Shaping a minibinder against an organic solvent tolerance-like protein

The surface covered by the binder was a stretch of β-strands, with small and hydrophobic side chains in the middle and charged ones around the rim. It belonged to an organic solvent tolerance-like N-terminal domain-containing protein from Alphaproteobacteria. All structures and outcomes here were computed by comparing modelled interfaces, and none was measured.

Target sequence: MKNLLIIFFVLFLSSLSSDDYKIDIHGKIVNSLKHKYSNNSYYSILKLDGTFTDNFSNYGNFNALVSLEIDNSELKQHFFSAELTYQDGSIFYGQGSRTSREFEQGIGKLLITSANKRLTELVGVKCVYAINFFRSTSFTLTKCKITNSQKEALSNISSNKE

Starting binder sequence: MTDEEFSFNWKVLIAFLDSISDDSEENEAFAKELLPFLEHGSKTASSPKGRRFYAELYESLKSLLQ

Folding the sequences together gives this model.
């Protein structure tokens, strides 16, 4: 009985204490340019398009431009600029990079750099993401620590201030 | 690395994000439990890429807990 109460208490605390913003992004490499400069080394530009949903029942379109370098089969440099367009036409832009050395699977960081409408509350938010490629498709989970004011904005995306 | 190892690594990435996504005592406790799992994987994963995967997550999480 004590073990069941501890498990229930832990689950309850997780539900109550979560201030996380979670974004699920499904993308596809729709164009790529590659400059090979040795057998296992290249520079590349990728264009990704896709969709997202979040934990506030929002949804929309994602796109990104990625520059990267693979040197001796390792991700040496990685930078992206991303745009998320929400269901009401609100937009935020973010920039970031990988912090891991494998292209097809790893961890990275995202900074929200600009936005419009209620999403302006999110400018300056820092996020961590996990990404996994299956062939040319990407599966990304992004988590951001947000304030109550930012949570309010995300919950009321379609409630534009006139 | 094998398909099975690659697929399992996705679950590890999700657990990593859960361990660092807020400052709750629950997540901090979970992160401290995750740390030895990552260290073990850095030494025992079946492929060199797998060992590097765990090593990078281990160092990242260790740094965040200090």
């Amino acid at each position: 009985m004590k073990n069941l109460l501890i498990i229930f208490f832990v689950l309850f605390l997780s539900s109550l204490s979560s201030d996380d913003y979670k974004i699920d992004i499904h993308g596809k490499i729709v164009n790529s340019l590659k400059h090979k400069y040795s057998n296992n080394s290249y520079y590349s530009i990728l264009k990704l398009d896709g969709t997202f949903t979040d934990n506030f029942s929002n949804y929309g379109n994602f796109n990104a431009l990625v520059s990267l370098e693979i040197d001796n089969s390792e991700l040496k440099q990685h930078f992206f600029s991303a745009e998320l367009t929400y269901q009401d036409g609100s937009i935020f832009y973010g920039q970031g990079s990988r912090t891991s050395r494998e292209f097809e699977q790893g961890i990275g960081k995202l900074l929200i750099t600009s936005a419009n409408k209620r999403l302006t509350e999110l400018v300056g938010v820092k996020c961590v993401y996990a990404i996994n490629f299956f062939r040319s498709t990407s599966f990304t989970l992004t988590k951001c620590k947000i304030t109550n004011s930012q949570k309010e904005a995300l919950s009321n995306i379609s409630s534009n201030k006139e | 690395m094998t398909d099975e190892e690659f697929s399992f690594n996705w679950k590890v990435l999700i657990a990593f994000l859960d361990s660092i996504s807020d400052d709750s005592e629950e997540n901090e406790a979970f992160a401290k439990e995750l740390l030895p799992f990552l260290e073990h994987g850095s030494k025992t994963a079946s492929s060199p890429k797998g060992r590097r995967f765990y090593a990078e997550l281990y160092e990242s999480l260790k740094s965040l807990l200090q």

The 66-residue binder laid its first helix along the strands, where Phe6, Trp10, Leu13 and Leu17 covered a strip running from target Glu104 across Ala130 to Leu141. Its third helix presented Lys49, Arg52 and Glu56 to the target loop bearing Arg101 and Glu102. Each round made replacements in the best design so far, called the reference.

In round 1, F6K/L13V/K49R seemed to disfavor modelled complex formation relative to the reference. Binder Lys6 formed a salt bridge with target Glu104 but gave up the ring's packing. Val13 touched only target Ala130, losing Gln105 and Gly106, while Arg49 kept the bridge to Glu102. Lost packing may have outweighed the new charge pair.

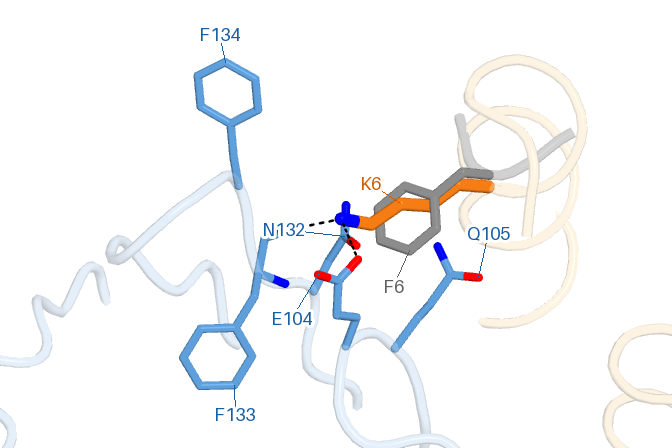
F6K beside target Glu104, Gln105 and Phe133, with the old side chain gray, the new one orange and target residues blue. Throughout, dashed lines are the polar contacts of just the one model drawn; the text counts only contacts that most of the models share.

In round 2, the predicted effect of L13V/D18E/E25P was to reduce binding sharply. No reliable complex emerged, so contacts could not explain the loss. Binder Glu25 had made no steady target contact, although proline there could have disturbed the second helix.

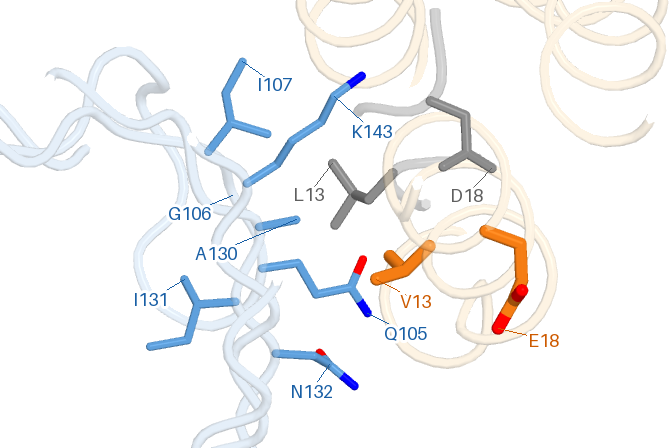
L13V and D18E with target Gln105, Ala130 and Lys143.

In round 3, F6Y/E56D/L57V won on predicted affinity by a wide margin and became the reference. Binder Tyr6 hydrogen-bonded to the backbone of target Glu104 and Phe133, an option that phenylalanine, lacking a hydroxyl, did not offer. The shorter Asp56 preserved the hydrogen bond and salt bridge to target Arg101, and Val57 still met Ile107. The tyrosine's bonds were a plausible source of the gain, but no replacement was tested alone.

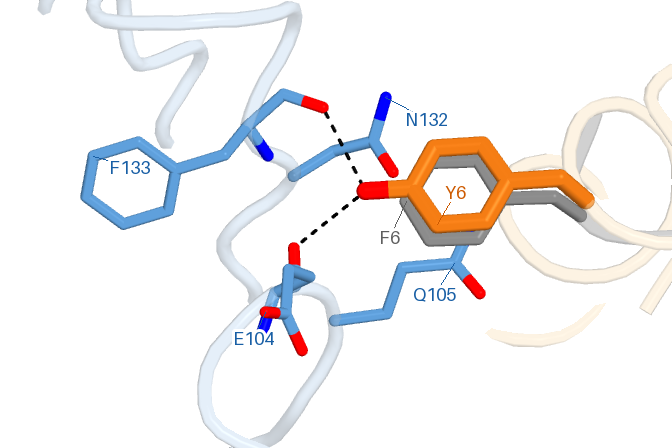
F6Y with target Glu104, Gln105, Asn132 and Phe133.

Carrying L13V/S21V/K49R in round 4, the binder was expected to be much weaker than the new reference. Val13 no longer reached target Gln105 or Gly106, and Val21 exchanged serine's hydrogen bonds to target Asp20 and Lys143 for simple packing. Salt bridges from Arg49 to target Glu102 and Glu104 apparently could not compensate.

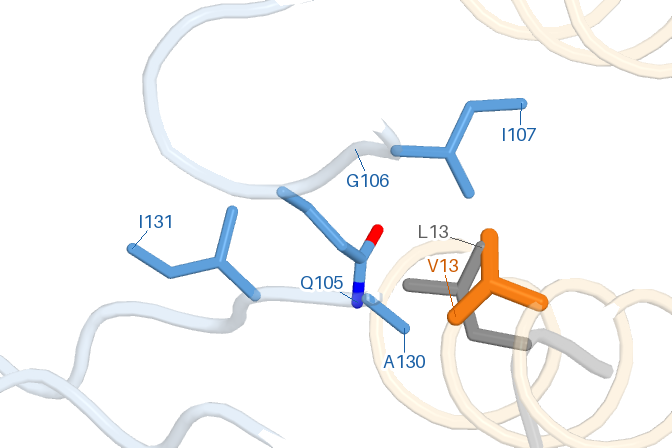
L13V with target Gln105, Gly106, Ile107 and Ala130.

The Y6K/I14K/D18E variant of round 5, set against the reference, was modelled as a weaker binder. Lys6 paired with target Glu104 but lost the packing and backbone hydrogen bond that tyrosine had made there. Lys14 lay against hydrophobic target Leu141, and Glu18 lost the salt bridge to target Lys143. Conserving a charge had not conserved its pairing.

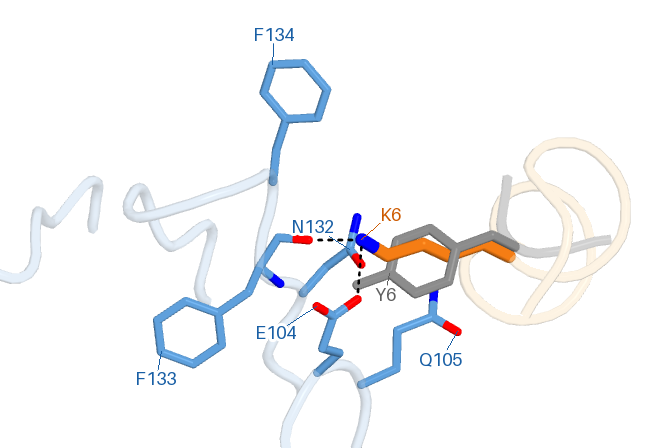
Y6K with target Glu104, Gln105, Phe133 and Phe134.

In round 6, Y6K/L13V/S63E was predicted to leave the binder much poorer than the reference. Glu63 added a salt bridge to target Lys109, where serine had made no lasting contact. However, Lys6 and Val13 both withdrew packing from target Gln105, suggesting that a peripheral charge pair could not make up for a looser center.

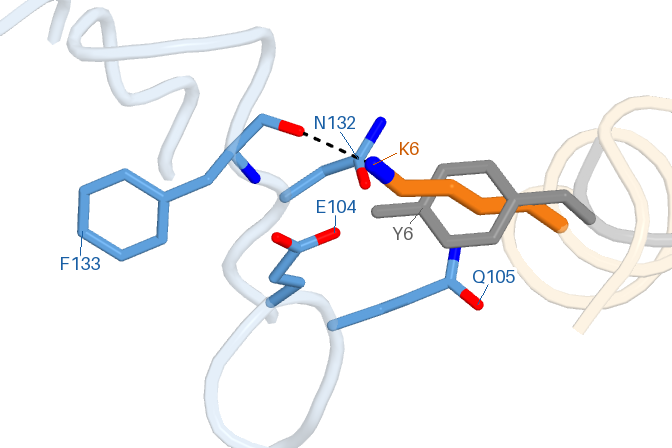
Y6K with target Glu104 and Gln105, the old binder superimposed on the new pose.

In round 7, Y6K/L13V/K49R seemed to disfavor modelled complex formation strongly. Lys6 and Val13 shed the same contacts as in round 6, and binder Phe53 also left target Gln105. Arg49 bridged to target Glu102, but again an added salt bridge did not rescue the pair.

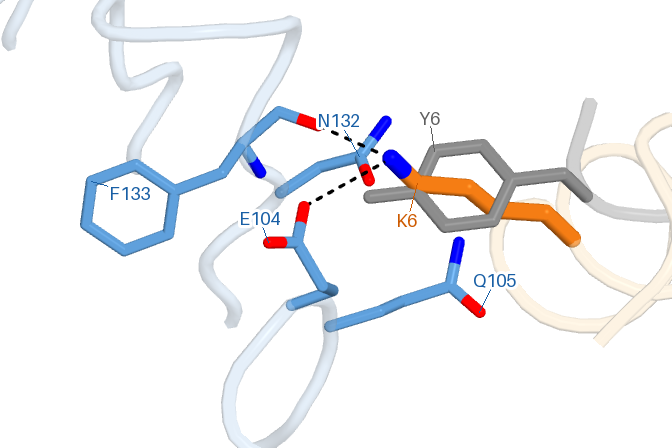
Y6K with target Glu104, Gln105, Asn132 and Phe133.

In round 8, the computed effect of W10Y/L17A/F53I was a large reduction in binding, with no dependable placement on the target. In the reference, Trp10 and Leu17 had together covered target Val128 through Asn132, and Phe53 had rested on Gln105. Shrinking all three probably removed too much buried surface.

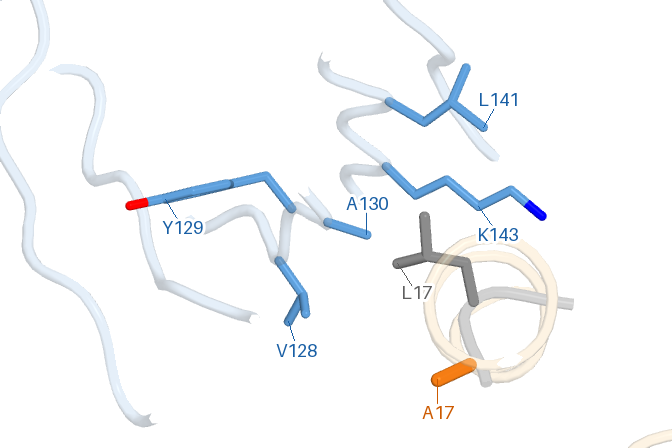
L17A with target Val128, Ala130 and Leu141, the variant superimposed on the earlier pose.

In round 9, Y6V/S21Y/D23Q roughly tied with the reference on predicted affinity and was not kept. Val6 retained only its backbone hydrogen bond to target Gln105, and Gln23 lost the salt bridge to Lys145. Tyr21 traded serine's hydrogen bonds for packing along target Lys143, Cys144 and Lys145, which may have offset those losses.

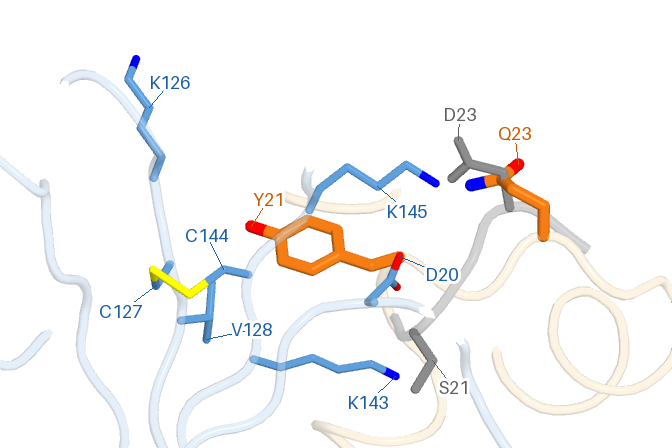
S21Y and D23Q with target Lys143, Cys144 and Lys145, the old binder superimposed on the new pose.

Carrying L17H/S21D/D23M in round 10, the binder was expected to be weaker than the reference. The more polar His17 lost target Val128, Tyr129 and Ala130. Asp21 bridged to target Lys22 and Lys143 but sat near the like charge of target Asp20, while neutral Met23 forfeited the bridge to Lys145.

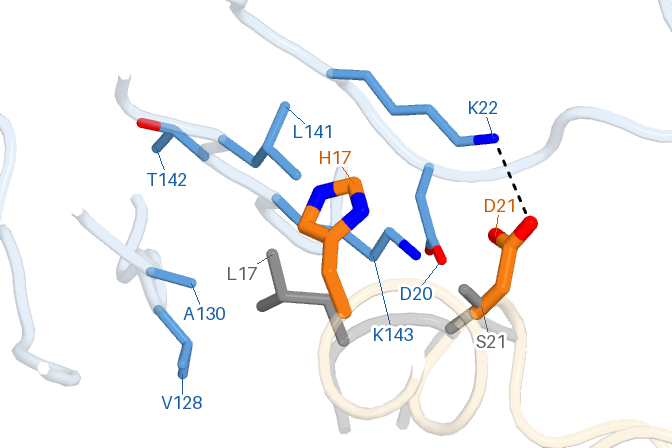
L17H and S21D with target Asp20, Lys22, Leu141 and Lys143.

The N9T/F16T/D56A variant of round 11 was modelled as a far weaker binder than the reference. Thr9 still hydrogen-bonded to target Gln105, and Thr16 kept Ile107 but lost Val128. Ala56 could make neither of aspartate's polar links to target Arg101. The binder shifted, and Tyr6 lost its hold on target Glu104, suggesting that the acid had helped fix the orientation.

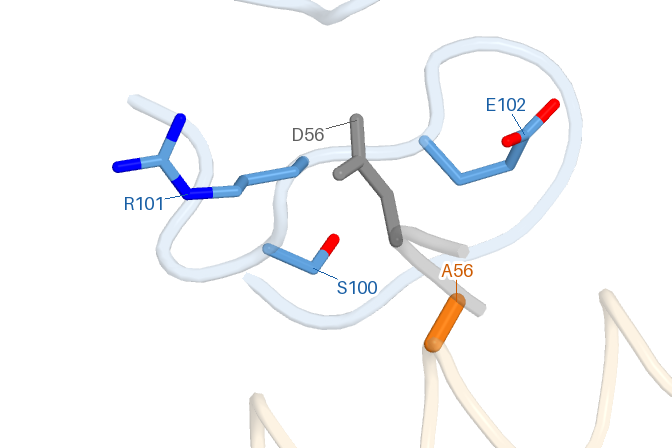
D56A with target Ser100, Arg101 and Glu102.

In round 12, L13F/F16W/D23N was predicted to leave a much poorer binder. The complex was too uncertain for contacts to be read. Binder Leu13 and Phe16 had both lain against target Ile107, so enlarging them together may have crowded the helix off the strands.

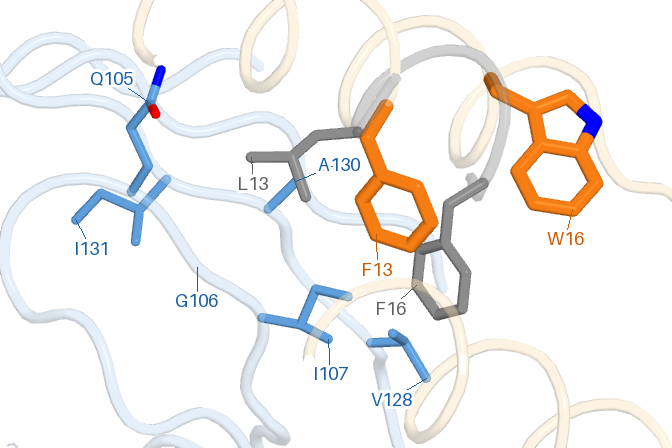
L13F and F16W with target Ile107, Val128 and Ala130, the variant superimposed on the earlier pose.

In round 13, L13I/K49I/F53D seemed to disfavor modelled complex formation heavily, and no trustworthy arrangement was found. Isoleucine, like valine, branches close to the backbone and may have fitted position 13 poorly. The variant also removed a positive charge near target Glu102 and put an acid in place of the ring against Gln105.

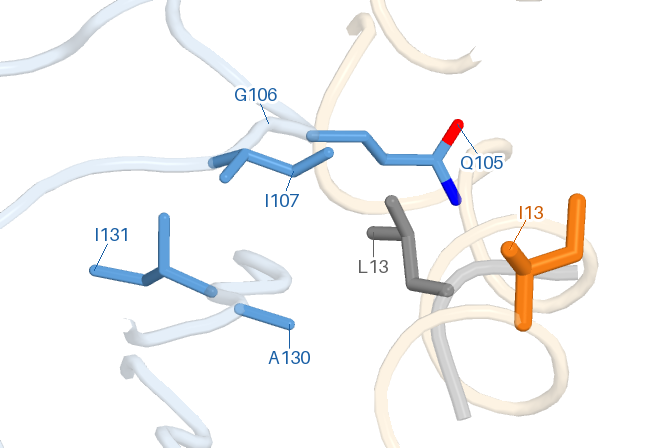
L13I with target Gln105, Gly106 and Ile107, the variant superimposed on the earlier pose.

In round 14, the predicted effect of L13D/K49N/A55E was to reduce binding greatly, again without a credible complex. Asp13 would have buried a charge near target Gly106 and Ala130, neither of which could neutralize it. The other replacements, near target Arg101 and Glu102, may also have contributed.

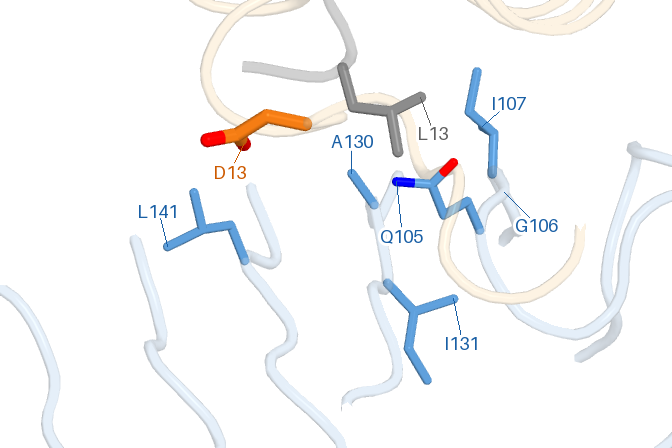
L13D with target Gly106, Ile107 and Ala130, the variant superimposed on the earlier pose.

In round 15, L17V/F37L/D56E lost heavily to the reference on predicted affinity. Val17 no longer reached target Val128, and binder Trp10, Leu13 and Phe16 also lost some packing. Glu56 kept its links to target Arg101 but left Ser100. Position 37 made no steady target contact, so any effect there was presumably through the binder's fold.

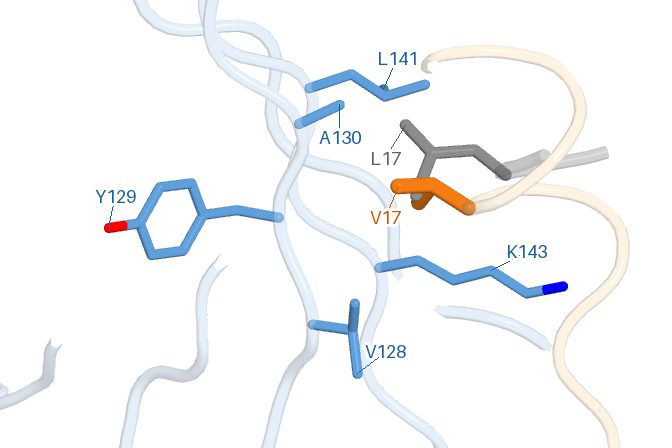
L17V with target Val128, Tyr129, Ala130 and Leu141.

Carrying L17A/K49L/R52A in round 16, the binder was expected to be far weaker than the reference. Ala17 retained only target Leu141, Leu49 scarcely reached Glu102, and Ala52 gave up the salt bridges to target Glu74 and Glu102. Packing and charge pairing fell together, so their costs could not be separated.

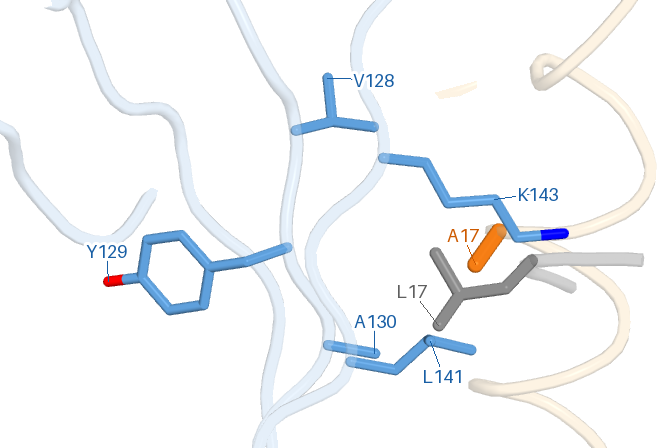
L17A with target Val128, Leu141 and Lys143.

The L13F/S21V/F53Y variant of round 17 was modelled as a much weaker binder and could not be placed reliably. As in round 12, a ring at position 13 may have been too bulky for the space over target Gly106. Val21 also lacked the hydroxyl that had bonded to target Asp20 and Lys143.

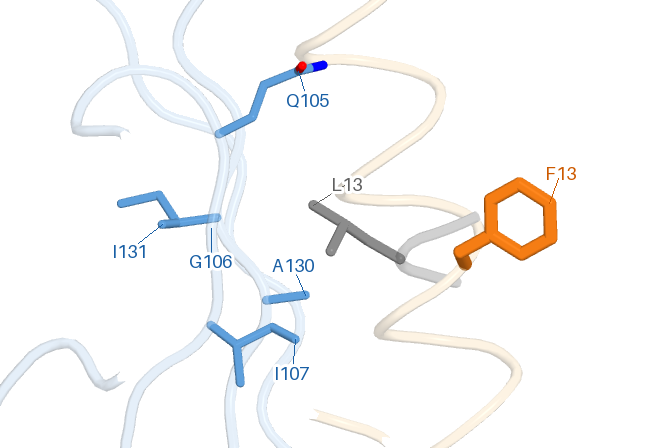
L13F with target Gln105, Gly106 and Ala130, the variant superimposed on the earlier pose.

In round 18, F16V/K49R/S63E was predicted to give a better binder, and it became the reference. Arg49 bridged to target Glu102 and Glu104, and Glu63 to Lys109, while Val16 lost Val128 and only grazed Ile107. Both charged replacements had appeared in losing variants, always alongside L13V, which may have masked their benefit.

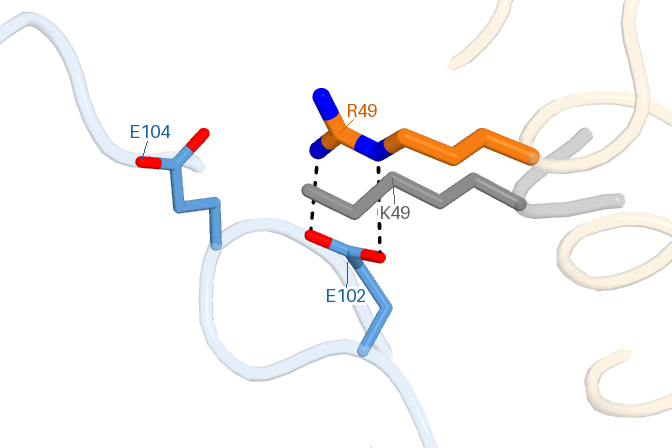
K49R with target Glu102 and Glu104.

The best design overall thus carried F6Y/F16V/K49R/E56D/L57V/S63E and was predicted to bind far better than the starting design.

Final binder sequence: MTDEEYSFNWKVLIAVLDSISDDSEENEAFAKELLPFLEHGSKTASSPRGRRFYADVYESLKELLQ

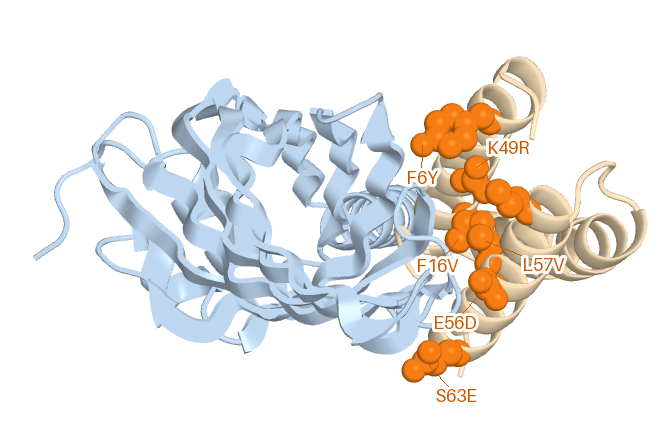
The final complex, with the target pale blue, the binder pale orange and side chains that differ from the start as orange spheres.

For this target, the predictions favored a hydrophobic ridge of binder Trp10, Leu13 and Leu17 across the strands. Every variant that altered either leucine fared worse, although always in company with other replacements. Tyrosine suited position 6, where it reached the target backbone, though valine was tolerated in a variant that also carried Tyr21. Position 16 did not require a ring.

Around the ridge, the predictions favored complementary charges: binder Arg49 and Arg52 toward target Glu102, with Arg49 also reaching Glu104, and binder Asp56, Glu63, Asp18 and Asp23 toward target Arg101, Lys109, Lys143 and Lys145, respectively. They argued against lysine at position 6, β-branched, aromatic or acidic residues at 13, smaller or polar residues at 17, and stripping the charge from 52 or 56. Added salt bridges at the rim accompanied a gain only when the central leucines stayed in place.